# Side-chain changes in a minibinder against a Paenibacillus DUF1934 protein

The target is a DUF1934 domain-containing protein from Paenibacillus, and the sequence shown may be one domain of it. The site is a surface of strands bearing hydrophobic and aromatic side chains, bordered by loops and a short helix in an acidic stretch.

Target sequence: MATGTTVQLTVESRHDGETYVQQVEGSLYRKEGTVYLRYPETDEAMGRTMTTVKIVPMEVKIIRHGEVESDQMFMVGRKLPGTYRTPFTALSLETDTQRIEADIAENTGKLQLNYDLYVNGELAGNYTIKMNYQEV

Starting binder, 67 residues: DLEALMRELLEMLEEAEDKAKRPKLRKQADMILARAFFSHSSKDYKEVLKLYEKIQKKFNELEKEEQ

Here is the predicted structure of the unmutated complex.
Amino acid sequence: MATGTTVQLTVESRHDGETYVQQVEGSLYRKEGTVYLRYPETDEAMGRTMTTVKIVPMEVKIIRHGEVESDQMFMVGRKLPGTYRTPFTALSLETDTQRIEADIAENTGKLQLNYDLYVNGELAGNYTIKMNYQEV
Amino acid sequence: DLEALMRELLEMLEEAEDKAKRPKLRKQADMILARAFFSHSSKDYKEVLKLYEKIQKKFNELEKEEQ
């Protein structure tokens, strides 16, 4: 039941030349050298879904819990397994991460991920996620 | 392009009764859904999901009848 510090978070997602940006209030907390960001997804299509971003040196994990269940793990040079689940299907994902940039400071932080997504062993596309947070 | 994705899914319904093609059609539908979800476009994902669910129900019904 650890409570985090309130942050303003900007999440930008990009693929195929299209960009989606969401701005949301979320929570930041630190435990044993790990930074956690937690926020509700604002996109109506995602329903009531909470996203948790776990950041450690050289590794990021993104977990969604709610109407959408997913997890993805990111490490440069590793093709790592993940999942995406709805009431009708469960998909095996893989993320082949090309770049992780994390600049985590006391009051602000930024994270950038560049990766290829595979779905059931086949390439789905190349994606970029950028996150910026500022503690209030 | 949403229109192209939806056309692909509708074509799968037309081929659904072909038992030999069905495993490949399931994989193709899964790819389309994942691309829509990870594009983060709520309009595209919502519309694709509706049709995907219809297709999955059809596949399941056919497989049940074939048992």
């Amino acid at each position: 039941m650890a409570t985090g510090t309130t942050v303003q978070l900007t999440v930008e997602s990009r693929h195929d030349g299209e960009t989606y940006v969401q701005q949301v209030e979320g929570s930041l907390y630190r435990k044993e050298g790990t930074v956690y960001l937690r926020y509700p997804e604002t996109d109506e299509a995602m329903g009531r879904t909470m996203t948790t971003v776990k950041i450690v040196p050289m590794e990021v994990k993104i977990i969604r819990h709610g109407e959408v269940e997913s997890d993805q793990m990111f490490m440069v040079g590793r093709k790592l397994p993940g999942t995406y689940r709805t009431p009708f299907t469960a998909l095996s994902l893989e993320t082949d991460t090309q770049r992780i940039e994390a600049d985590i400071a006391e009051n602000t932080g930024k994270l950038q991920l560049n990766y290829d997504l595979y779905v059931n062993g086949e390439l789905a596309g190349n994606y970029t996620i950028k996150m910026n947070y500022q503690e209030v | 392009d949403l229109e192209a994705l939806m056309r692909e899914l509708l074509e799968m319904l037309e081929e659904a009764e072909d038992k030999a093609k069905r495993p490949k059609l399931r994989k193709q539908a899964d790819m389309i859904l994942a691309r829509a979800f990870f594009s983060h476009s709520s309009k595209d994902y919502k519309e694709v999901l509706k049709l995907y669910e219809k297709i999955q129900k059809k596949f399941n019904e056919l497989e049940k009848e074939e048992q």

All structures and binding effects described here are computed, and none is measured.

At the start, binder helix 2 lies against the strands, with M31 and A34 on target V119, F37 on target M46, R64, V68 and Y84, and F38 on target Q72, L93, L117 and Y127. The following loop passes target S13 and Y20, and helix 3 reaches target A45, F88 and T89. Each trial is compared with the parent sequence, the best design up to that point.

## Helix 2 and its neighbours

Trial 1 makes the change R35K, and predicted binding is essentially unchanged. The arginine hydrogen-bonds to the backbone of target A124, whereas lysine only rests against that residue. The bond, at least at this stage, appears dispensable. The parent sequence stays.

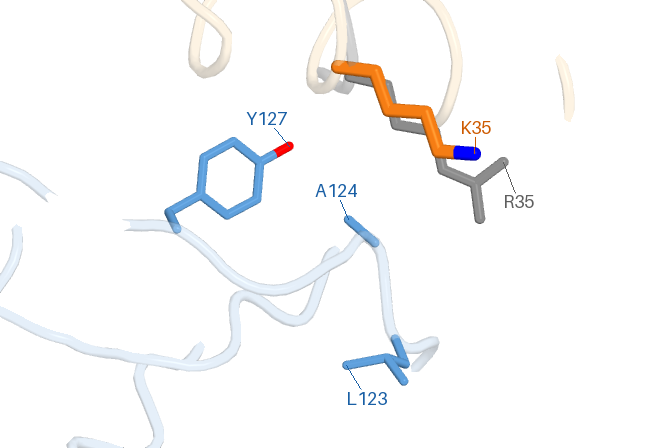
R35K near target L123, A124 and Y127, with the old side chain gray, the new one orange and target residues blue. Dashes in these pictures mark polar contacts in a single prediction; the text counts only contacts that most of the models share.

Trial 2 combines L33I, S39T and Y52I, and computed binding goes down sharply. In the parent, L33 lies on target Y84, S39 grazes target H15, Y20 and Y127, and Y52 hydrogen-bonds to target T89. The variant cannot be placed reliably on the target. Isoleucine cannot make the tyrosine's bond, and all the new residues are β-branched, which helices tend to disfavor, but no single change can be blamed.

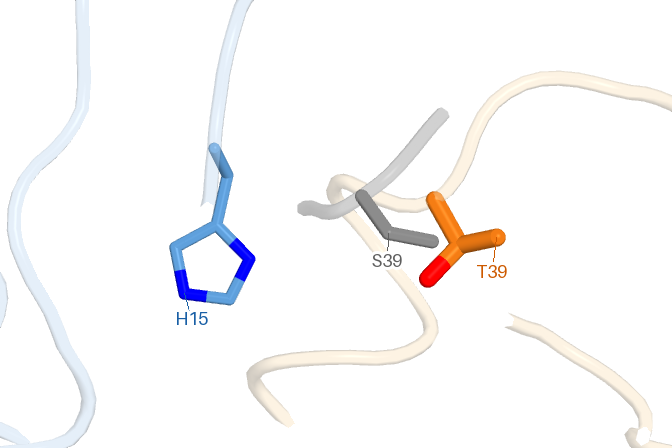
S39T beside target H15.

With D30E in trial 3, the modelled interaction gets weaker. D30 sits against target L91, and glutamate keeps its charge while adding a methylene. The extra length may fit poorly, but the variant's position is too uncertain for contacts to confirm this. The starting design remains the parent.

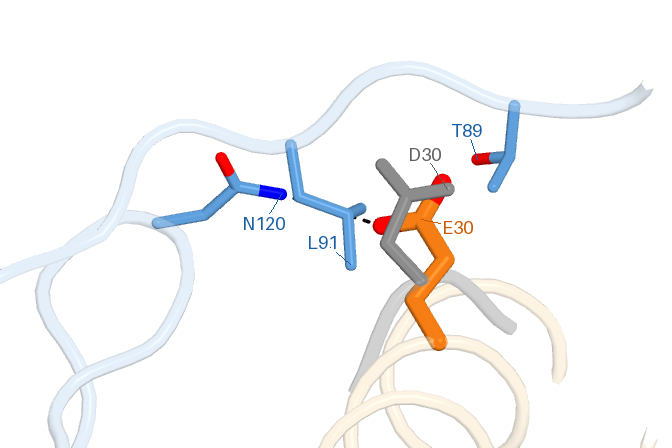
D30E near target T89, L91 and N120.

## The loop and the strands around target Y20

Trial 4 introduces H40G, which is predicted to be helpful. Histidine packs against target S13 and Y20, and glycine hardly reaches them. Other binder residues gain, however: S41 meets target Y20, D44 hydrogen-bonds to it, and F38 reaches target Y84, although K57 leaves target F88. Glycine's small size and backbone freedom may let the loop settle more comfortably. H40G enters the parent sequence.

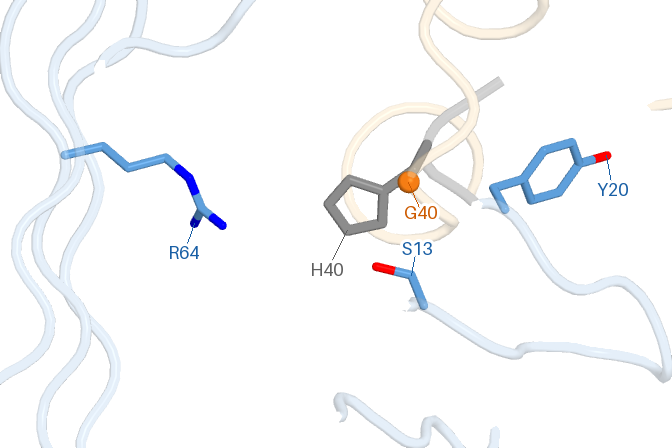
H40G near target S13, Y20 and R64.

For S39L in trial 5, predicted binding is reduced. Serine, at the end of helix 2, only skims target S13, Y20 and Y127, while leucine presses against target H15 and Y20. Added contact does not pay here, perhaps because a bulky nonpolar group crowds a fairly polar patch. Serine stays.

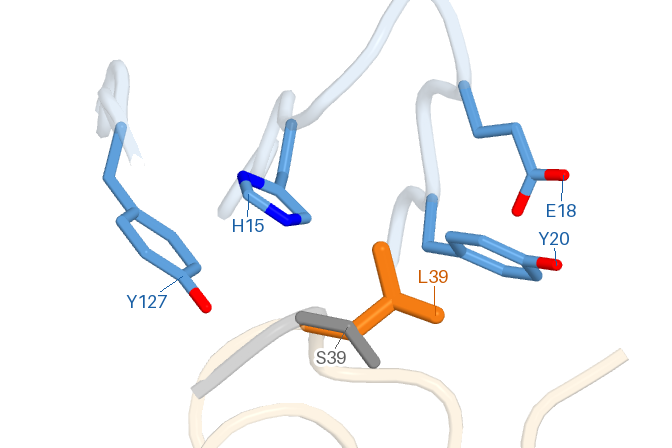
S39L among target H15, E18, Y20 and Y127.

Trial 6 tests S41N, and the modelled interaction gets stronger. Serine simply rests on target Y20. Asparagine keeps that contact and hydrogen-bonds to the tyrosine, while binder D44 gives up its own bond to it. A neutral amide may be the better partner because the acidic target E18 lies nearby. S41N is carried forward.

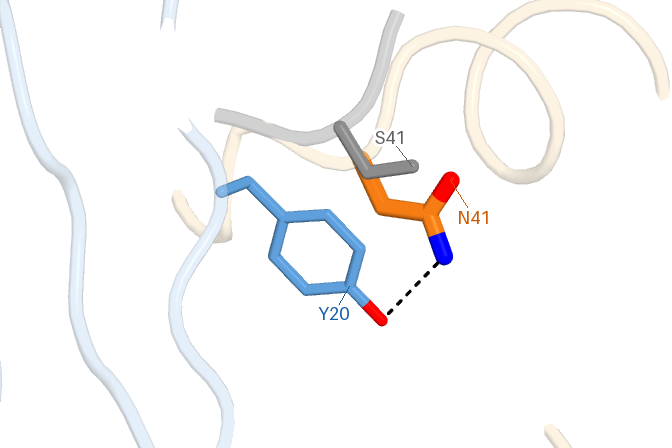
S41N beside target Y20.

## The edges of the site

D30N, in trial 7, is predicted to be harmless. Asparagine sits on target L91 as aspartate does, and binder K27 gains a salt bridge with target E122, to no net benefit. Set beside D30E, this suggests that length matters more than charge at position 30. The parent keeps aspartate.

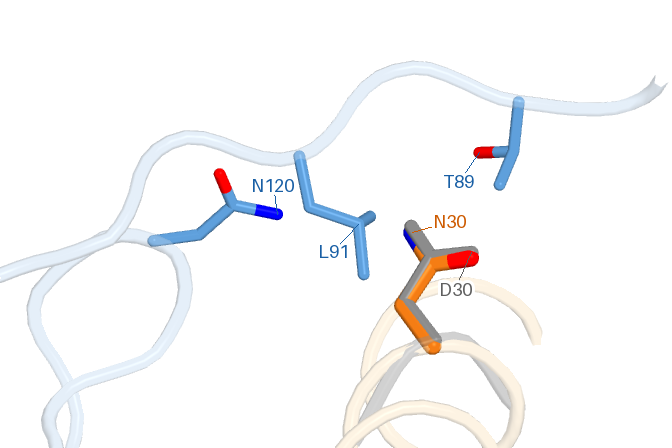
D30N near target T89, L91 and N120.

Trial 8 places K46F in helix 3, and computed binding holds about level. Lysine forms a salt bridge with target E44 and lies against target A45. Phenylalanine keeps only the latter contact, while binder R35 moves against target A124. The bridge may be worth little, as is common for exposed ion pairs. The change is not retained.

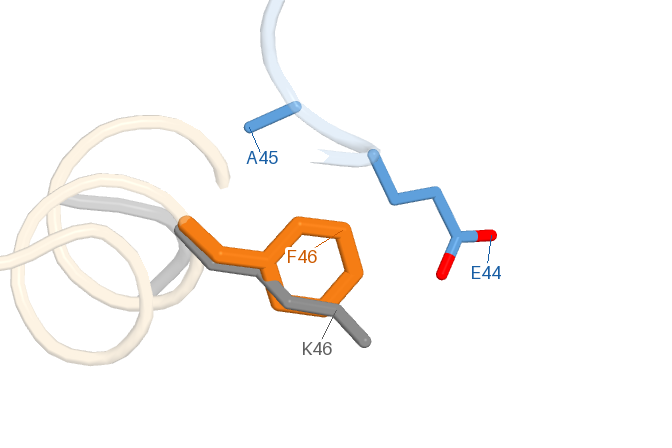
K46F next to target E44 and A45.

## Helix 3, the loop and the aromatic contacts

Trial 9 brings together G40N, Y52L and Q56M, and the modelled interaction gets much weaker. N40 adds a hydrogen bond to target S13, and M56 packs on target F88 and T89, where glutamine only brushes F88. However, L52 has no stable contact to replace the tyrosine's bond to target T89. Binder Y45 also loses its bond to target Y84, and K46 leaves target A45. Helix 3 seems to be less well seated, though the loop change could also contribute. The parent is kept.

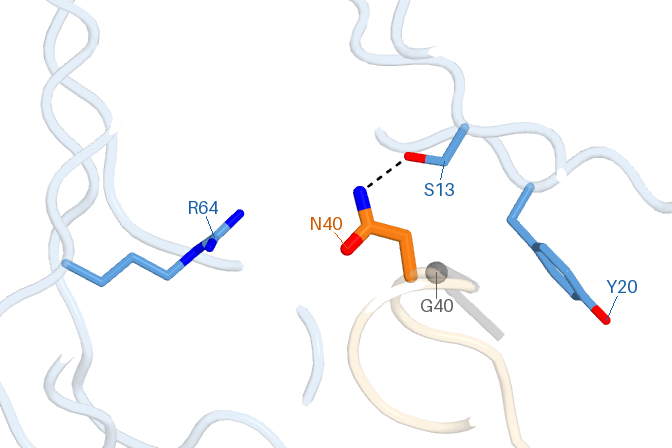
G40N near target S13, Y20 and R64.

In trial 10, R35V, G40A and Y45L go in together, and predicted binding is greatly reduced. In the parent, R35 now only grazes target A124 and Y127, G40 lies lightly by target S13 and Y20, and Y45 rests on target A45 and hydrogen-bonds to target Y84. No dependable arrangement emerges for the variant. Valine in a helix, a stiffer loop and the missing hydroxyl are all possible causes, and none of the changes is kept.

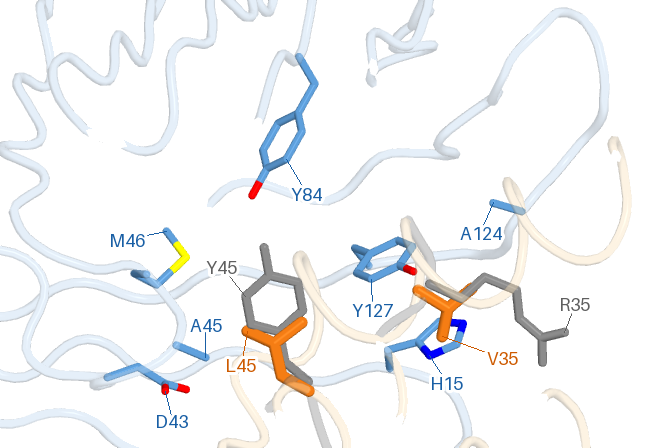
Y45L and R35V, with target residues including D43, A45, Y84, A124 and Y127.

Trial 11 makes Y45N alone, leaving predicted binding about unchanged. Asparagine trades the tyrosine's contacts with target A45 and Y84 for a hydrogen bond to target D43. Binder L49 takes over from K46 against target A45. The ring thus seems replaceable when another polar contact is available. The parent retains Y45.

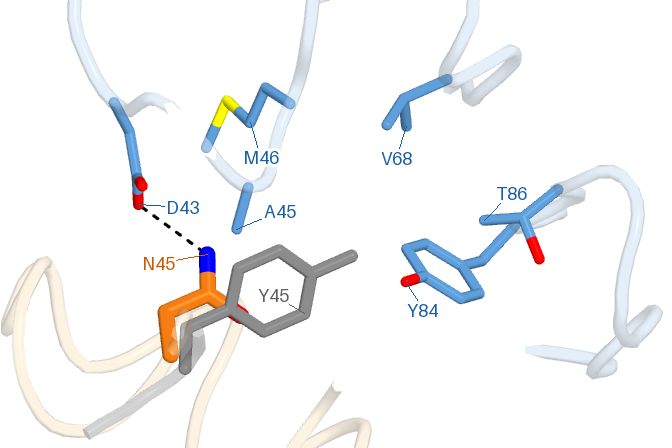
Y45N near target D43, A45, M46 and Y84.

Computed binding goes down with G40Y in trial 12. Tyrosine reaches target V11 and S13 and hydrogen-bonds to target R64, well beyond what glycine can do, and binder Y45 gains contact with target M46. These gains do not explain the result. As with histidine, a ring at position 40 may cost the loop more in fit than it returns. Glycine remains.

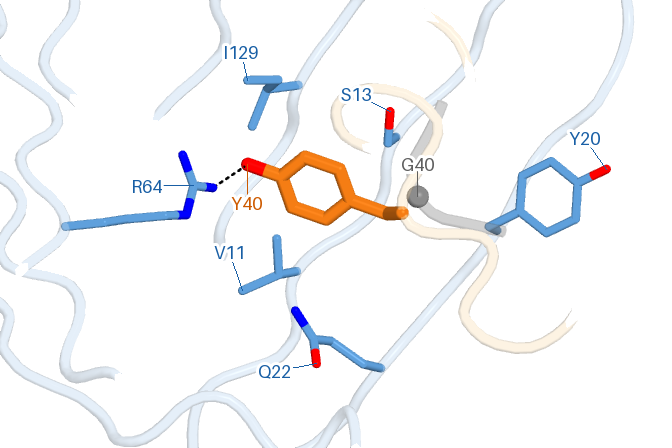
G40Y among target residues including V11, S13, Y20 and R64.

Trial 13 tries F38Y, a change predicted to be harmless. Both rings nestle among target Q72, L93, L117 and Y127, although tyrosine loses contact with target Y84. This largely hydrophobic pocket apparently accommodates a hydroxyl without rewarding it, and the parent keeps F38.

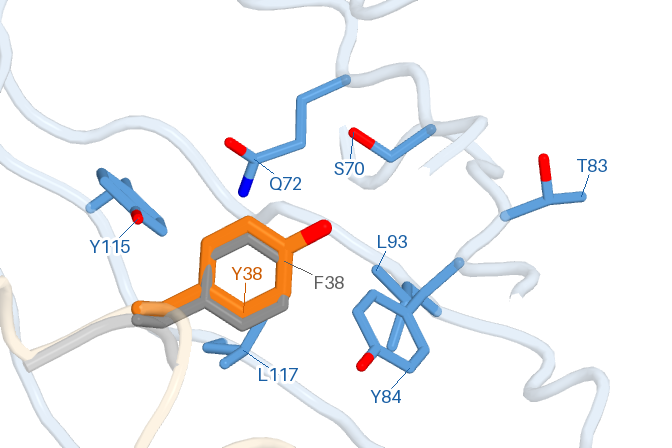
F38Y among target residues including Q72, Y84, L93 and L117.

## The acidic stretch, target A124 and target F88

Trial 14 combines R35K, S42R and E53I, and predicted binding is improved. K35 rests on target A124, which arginine only grazes, and I53 lies on target F88 as glutamate does. At the start of helix 3, S42 touches target D43, whereas R42 also reaches target M46 and forms a salt bridge with target E41. A long cation plausibly suits this acidic stretch despite the nearby positive charge of target R64, but this trial cannot apportion credit. All three changes enter the parent sequence.

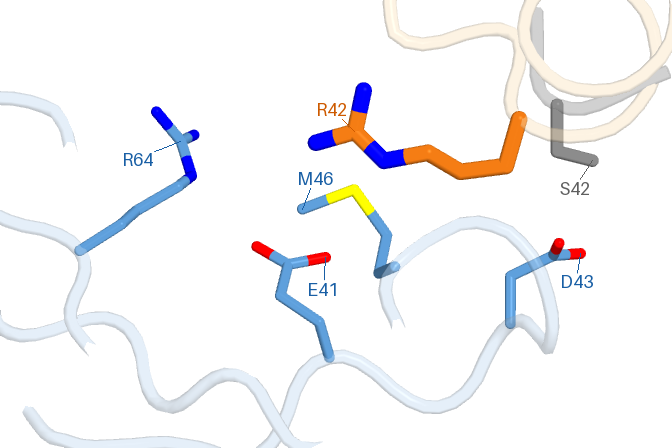
S42R near target E41, D43, M46 and R64.

Trial 15 makes the reversal I53E, and the modelled interaction is about as strong as before. Either side chain lies against target F88, and binder L33 regains contact with target Y84. Isoleucine therefore contributes little by itself. Since R35K alone has little effect in an earlier parent, S42R is the likeliest source of the preceding gain, though it is not tested alone. The parent keeps I53.

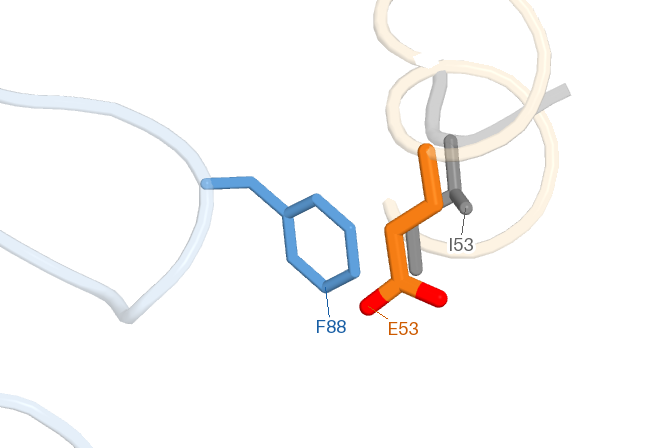
I53E beside target F88.

With K46R in trial 16, computed binding scarcely moves. Arginine preserves the lysine's salt bridge to target E44 and contact with target A45, and adds a bridge to target D43. Binder Y45 also reaches target M46. As with K46F, ion pairing from this position seems to matter little, and lysine stays.

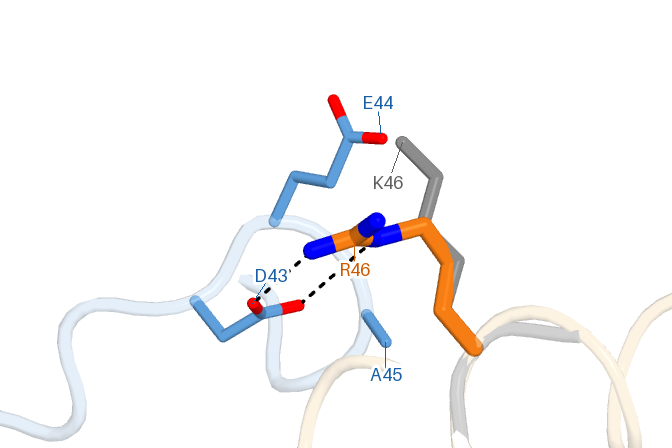
K46R near target D43, E44 and A45.

## What the target wants from a binder

The best design comes from trial 14 and carries R35K, H40G, S41N, S42R and E53I. Its predicted binding is greatly improved over the start, and its interface is modelled with confidence.

Final sequence: DLEALMRELLEMLEEAEDKAKRPKLRKQADMILAKAFFSGNRKDYKEVLKLYIKIQKKFNELEKEEQ

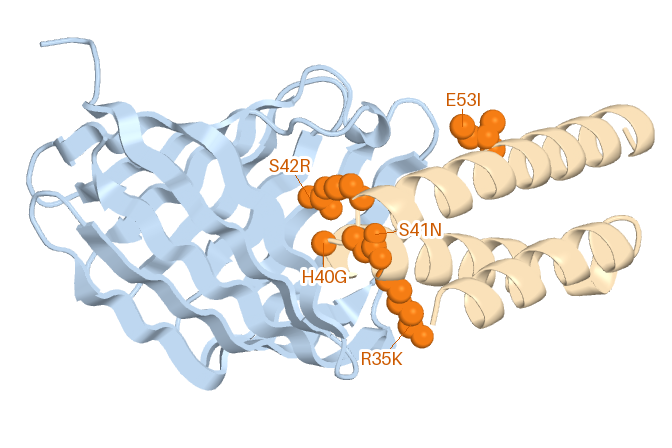
The final complex, with the target pale blue, the binder pale orange and side chains that differ from the start as orange spheres.

The predictions favor a hydrophobic face on helix 2, with M31 and A34 against target V119, F37 between target M46 and Y84, and an aromatic ring at 38 by target L93, L117 and Y127. Of these binder positions only 38 is varied, and it accepts phenylalanine or tyrosine.

Around the loop, they favor glycine at 40, asparagine at 41 to hydrogen-bond with target Y20, and probably arginine at 42 to pair with target E41. Y52, bonded to target T89, seems worth preserving, although the heavy predicted losses on replacing it always involve other changes. Binder positions 35, 45, 46 and 53 are more tolerant, accepting arginine or lysine at 35, tyrosine or asparagine at 45, a cation or phenylalanine at 46, and glutamate or isoleucine at 53.

The predictions argue against lengthening the short side chain at 30, placing leucine at 39 or putting a ring at 40. Near the loop in particular, more contact with the target need not mean stronger computed binding.